# Mutating an antibody Fv against a carboxypeptidase regulatory-like domain

The target, a carboxypeptidase regulatory-like domain-containing protein from Pirellulales: MNLECCKTRSVSGPIRRHGVGLLGTALLSVSLVGCAEAKPERTPVFPAKGIITFKGEPISGALVALHPKAPIAGTPNPRANVEKDGAFKVSTYVTADGAPEGDYTVTVLWYKPIKNGPDIVSGPNVIPAKYANPNTSDLVVSIKPGENDLPAIAL

The starting Fv: VH: QVQLRESGPGLVKPSQTLSLTCTVSGDFSVTSGFYWNWIRQRPGRGLEWIGYISSSGSTKYNPSLRSRIAISLETAKNQLSLRLSSVSAADTAIYYCARPMGGDSDQPLQRVFDFWGQGTLVTVSS VL: DIQMTQSPSSLSASVGDRVTITCRASHNVGDNLNWYQQKPGKAPKLLIYATLMRHSGVPSRFSGSGSRTDFTLTISSLQPEDFAAYYCQQGESYPLTFGQGTRLEIK

The site had two neighbouring patches. VH lay mainly along the target's strands from Y111 to S122, while VL covered target R79 to N81 and the loop around Y93. Numbering here runs sequentially along each chain, without an antibody scheme.

Every structure and binding outcome was computed, with nothing measured in the laboratory. Each candidate was compared with the baseline, the best design up to that point.

## VL Y49L and L52R

We began with two VL mutations, Y to L at position 49 and L to R at position 52. Framework residue Y49 grazed target N81, and L52, in CDR-L2, packed against target R79, S91, Y93 and V94.

This candidate was predicted to engage the target far less strongly than the baseline. No reliable pose emerged. An arginine beside target R79 could bring charge repulsion, but the two mutations' effects could not be separated.

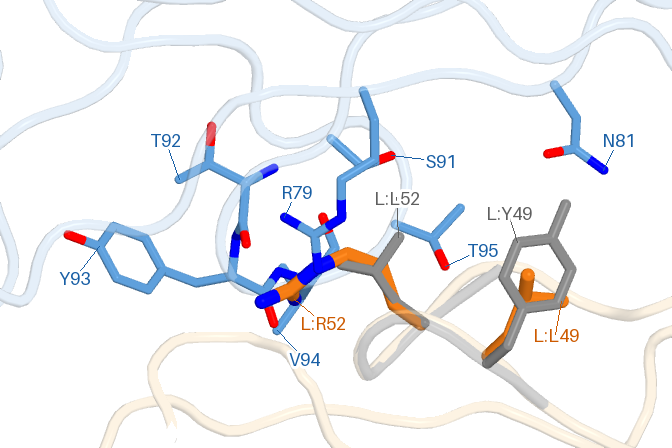
VL Y49L and L52R laid onto the baseline pose near target R79, N81, Y93 and V94, with old side chains gray, new ones orange and target residues blue. Throughout, dashed lines are the polar contacts of just the one model drawn; the description keeps to bonds found in a majority of the models.

## VH F28M and G102Q

In VH came F to M at position 28 and G to Q at position 102. F28, in CDR-H1, rested on target I114, while G102, in CDR-H3, brushed target Y111.

The prediction flagged a large loss of affinity. VH M28 made no lasting contact, and although Q102 packed against target Y111, the pose shifted and VH M101 and D106 lost that tyrosine. Crowding there was one possible cause.

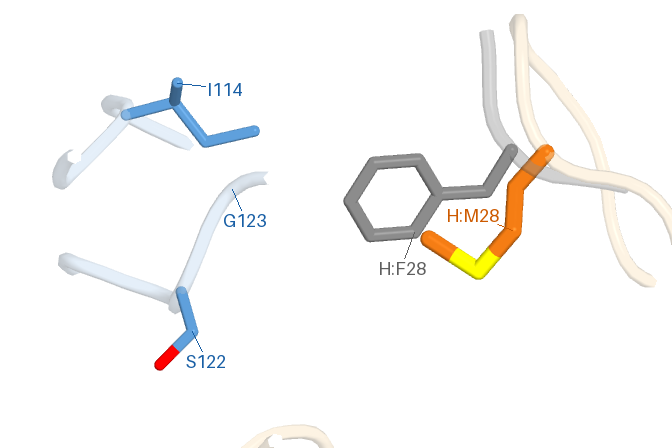
VH F28M with target I114, S122 and G123.

## VH G102I

Next came a single mutation, G to I at position 102 of VH, where the glycine just reached target Y111.

Grafting it onto the baseline greatly loosened the modelled grip. With no trustworthy pose to inspect, we could only suspect that a bulky, branched side chain fitted this part of the loop poorly.

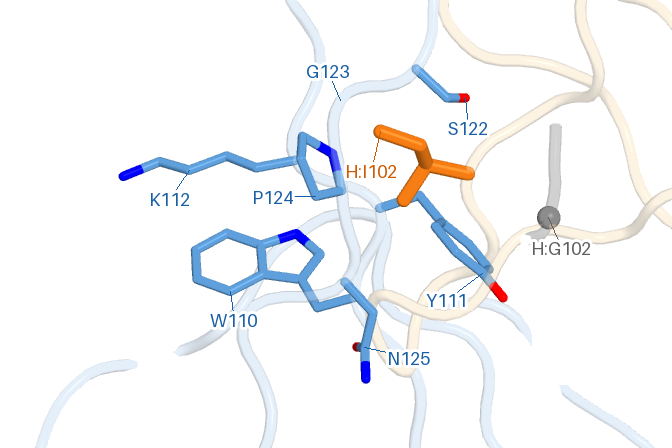
VH G102I laid onto the baseline pose near target Y111, S122 and G123.

## VH L109G

Further along CDR-H3, the mutation was L to G at position 109. The leucine had leaned against target Y111.

The candidate was expected to bind on par with the baseline, which stayed in place. Glycine gave up the packing, and some polar contacts went too, but VH Q110 gained a hydrogen bond to target Y111 and VH R99 one to target S122. These may have compensated.

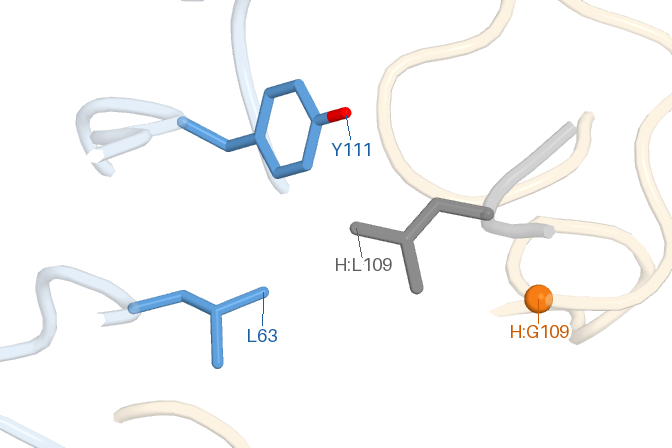
VH L109G with target L63 and Y111.

## VH L109S and F115R

This VH candidate combined L to S at position 109 with F to R at position 115. The old CDR-H3 residues packed against target Y111 and V121, respectively.

Its predicted engagement was much weaker than the baseline's. Both new residues only skimmed the target, and VH M101 and D106 let go of target Y111. Since position 109 had tolerated glycine, suspicion fell on putting a charge against hydrophobic V121, though that mutation was never tested alone.

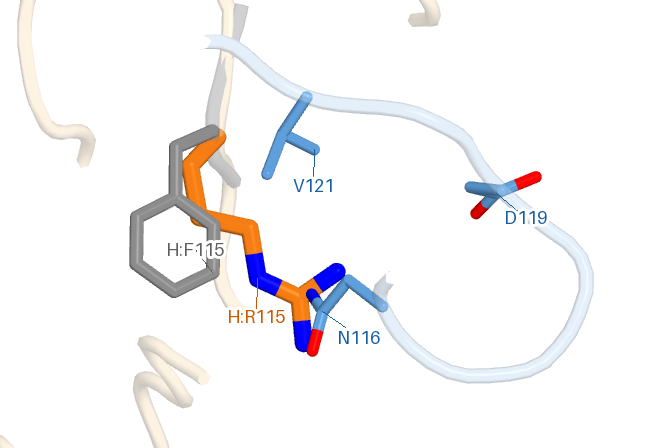
VH F115R with target N116, D119 and V121.

## VH D114E

Then came D to E at position 114 of VH. This CDR-H3 aspartate hydrogen-bonded to both the backbone and the side chain of target S122.

The model signalled a steep drop in affinity. Glutamate kept both bonds and added packing, yet VH M101 lost target Y111, and VL D70 lost its salt bridge to target K39. Perhaps the extra methylene preserved the local bonds at the expense of the wider fit.

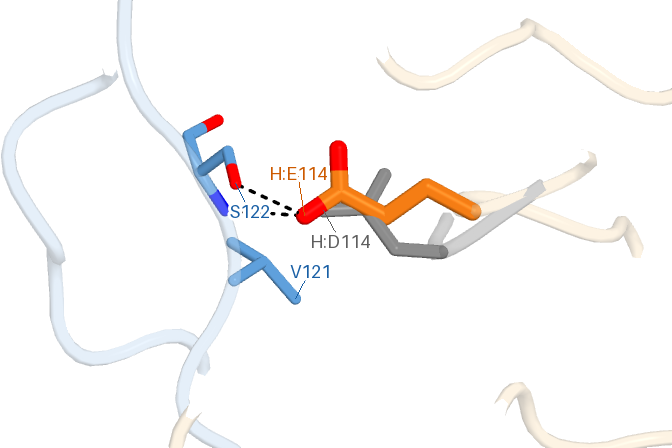
VH D114E with target V121 and S122.

## VH M101F

In the same loop, the mutation was M to F at position 101, where methionine lay against target Y111.

Adding it left the computed grip about the same, and it was not kept. Phenylalanine packed against target L63 and S122 instead, with a backbone hydrogen bond to S122. It apparently traded one useful set of contacts for another.

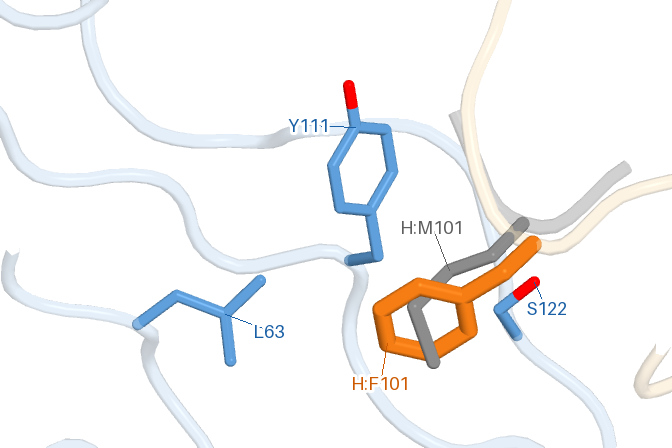
VH M101F with target L63, Y111 and S122.

## VH D114A and VL G91S

Here D to A at position 114 of VH accompanied G to S at position 91 of VL. The aspartate bonded to target S122, while the CDR-L3 glycine had no regular partner on the target.

We could expect far weaker binding than the baseline's. Alanine scarcely reached target S122, serine found no lasting contact, and VH F28 left target I114. The missing hydrogen bonds were the likelier cause, although the serine could have contributed.

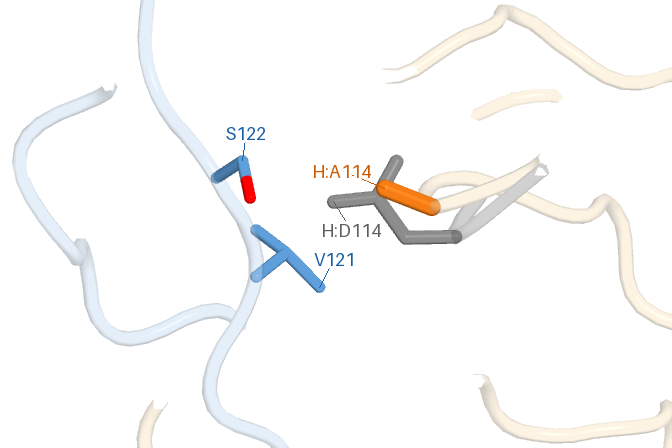
VH D114A with target V121 and S122.

## VH Q107L and VL R54H

Another pair joined Q to L at position 107 of VH with R to H at position 54 of VL. Q107, in CDR-H3, had no stable target contact, and R54, in CDR-L2, made a backbone hydrogen bond to target N81.

The candidate was predicted to engage the target more strongly and became the baseline, carrying both mutations forward. Histidine retained the backbone bond, and leucine made no stable contact. The contacts did not explain the gain, and neither mutation could claim it alone.

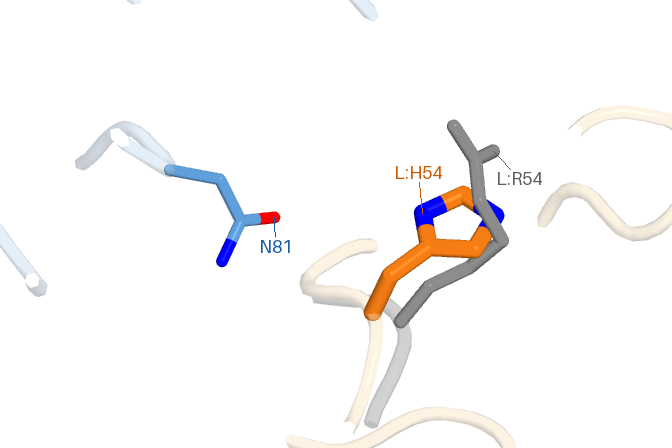
VL R54H with target N81.

## VL Y49V

Back in the VL framework came Y to V at position 49. In the new baseline, this tyrosine packed against target L63.

The calculation pointed to a major affinity loss. Valine lost that contact, and VL S65, G66 and S67 lost their hold on target Y93 and V94. The ring may have supported VL's seating in a way that smaller aliphatic residues could not.

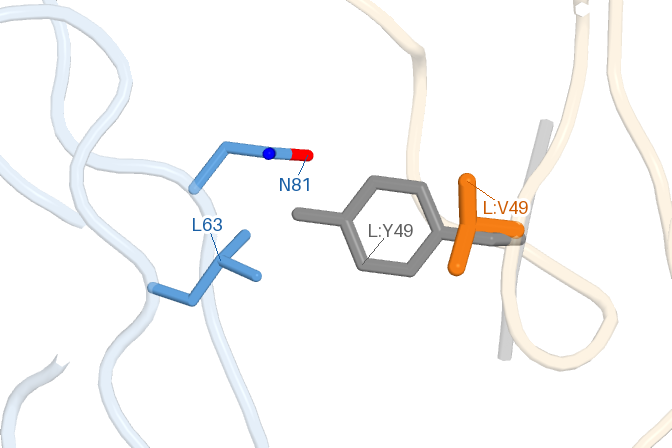
VL Y49V with target L63 and N81.

## VH F28I

In CDR-H1, the mutation was F to I at position 28. The phenylalanine now sat against target P124.

Introducing it improved the modelled grip, so this candidate became the baseline. Isoleucine itself had no persistent contact, but VH V2 gained packing on target I114 and a backbone-to-backbone hydrogen bond with target K115. Removing the ring may have let the VH N-terminus settle, though methionine, paired with G102Q, had shown no such effect.

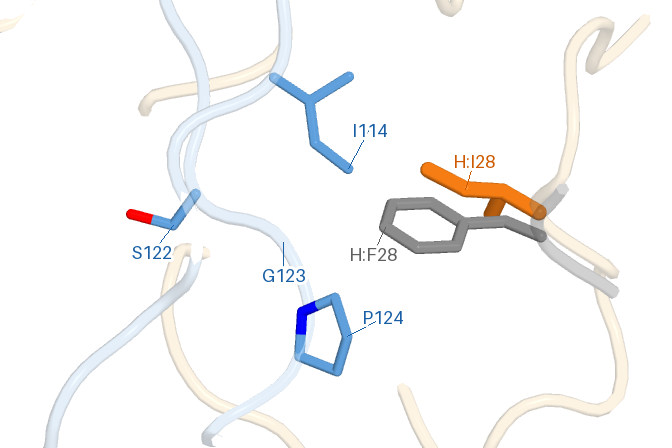
VH F28I with target I114, S122, G123 and P124.

## VL D31M

In CDR-L1 came D to M at position 31. The aspartate packed against target P76 and R79 and formed a salt bridge with that arginine.

The candidate was expected to bind much more weakly than the baseline. Methionine kept only P76, and VL Y49, A50 and L52 each lost a contact, including A50's backbone bond to target R79. The charge pair had probably anchored this whole patch.

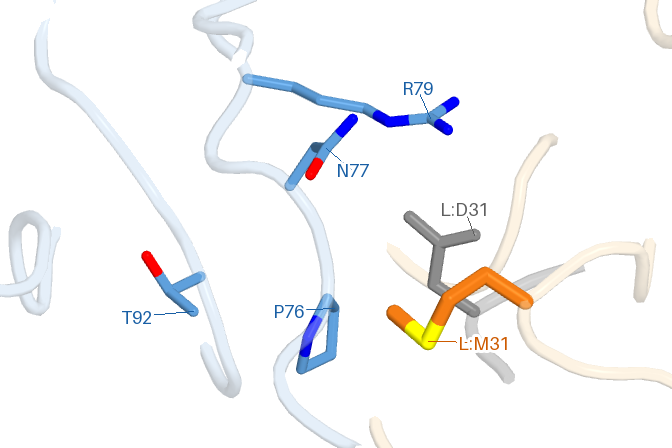
VL D31M with target P76, N77, R79 and T92.

## VH G102P

Returning to CDR-H3, we had G to P at position 102. The glycine still made only glancing contact with target Y111.

This candidate engaged the target more strongly in the prediction and took over as the baseline. Proline packed against target Y111 and S122 and made a backbone hydrogen bond to Y111, while VH D106 gained packing on target H67. Its compact ring may have filled the space and steadied the loop, where glutamine and isoleucine, on an earlier baseline, were perhaps too obtrusive.

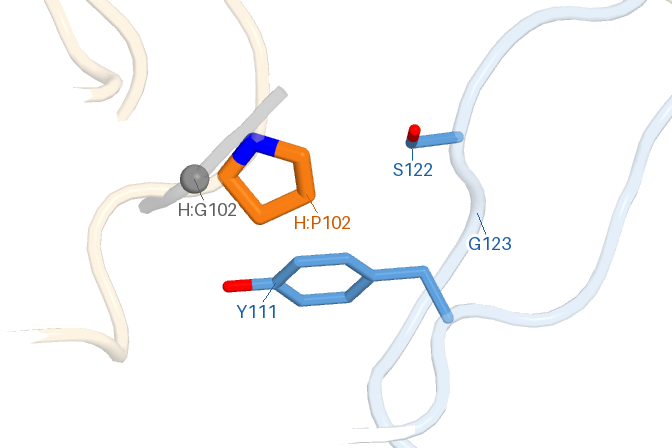
VH G102P with target Y111, S122 and G123.

## VH D114I

The next mutation was D to I at position 114 of VH. Besides bonding to target S122, the aspartate now packed against target V121.

The forecast was a severe loss of affinity. Isoleucine lay against target Y111 in a shifted pose, VH R99 lost its bond to target S122, and VH V2 lost target I114 and K115. Hydrophobic packing seemingly could not replace precisely placed hydrogen bonds.

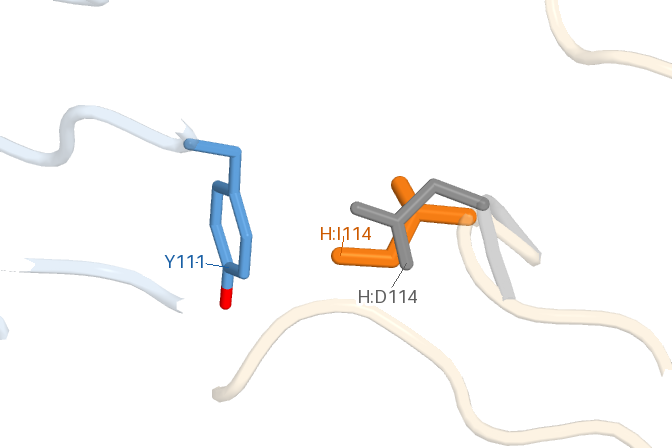
VH D114I with target Y111, the old binder laid onto the new pose.

## VH L107I and D114T

This VH candidate paired L to I at position 107 with D to T at position 114. The leucine grazed target R79, and the aspartate held target V121 and S122.

Together they sharply loosened the computed grip. Neither new residue kept a stable contact, the pose moved, and VH V2 again lost target I114 and K115. Threonine's hydroxyl was probably no substitute for the carboxylate, although its effect was not isolated.

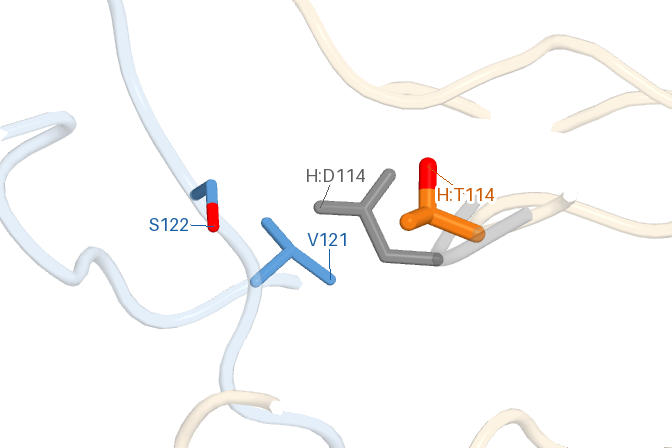
VH D114T with target V121 and S122.

## What the predictions favored

The best design carried VH F28I, G102P and Q107L with VL R54H. It was predicted to bind far better than the starting Fv, through a confidently modelled interface.

Its sequence: VH: QVQLRESGPGLVKPSQTLSLTCTVSGDISVTSGFYWNWIRQRPGRGLEWIGYISSSGSTKYNPSLRSRIAISLETAKNQLSLRLSSVSAADTAIYYCARPMPGDSDLPLQRVFDFWGQGTLVTVSS VL: DIQMTQSPSSLSASVGDRVTITCRASHNVGDNLNWYQQKPGKAPKLLIYATLMHHSGVPSRFSGSGSRTDFTLTISSLQPEDFAAYYCQQGESYPLTFGQGTRLEIK

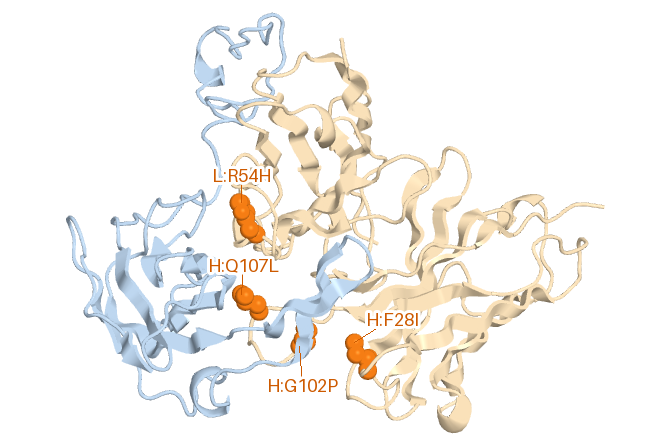
The whole complex, with the target pale blue, the binder pale orange and side chains that differ from the start as orange spheres.

On the VH side, the predictions favored aspartate at position 114, bonding to target S122; even glutamate fared badly. They favored compact proline at 102 against target Y111, and isoleucine at 28, with V2 lying on the target's strand. VH 101 accepted either methionine or phenylalanine, and the side chain at 109 appeared dispensable.

On the VL side, they favored an acid at 31 opposite target R79 and the aromatic ring at 49 against target L63. VL L52 and M53 supplied hydrophobic packing around target R79, while position 54 bonded through its backbone.

The models argued against bulky branching at VH 102, shrinking VL Y49 or removing the charge at VL 31. Less certainly, since the evidence came from paired mutations, they discouraged arginine at VL 52 or VH 115, where hydrophobic side chains met target Y93, V94 and V121.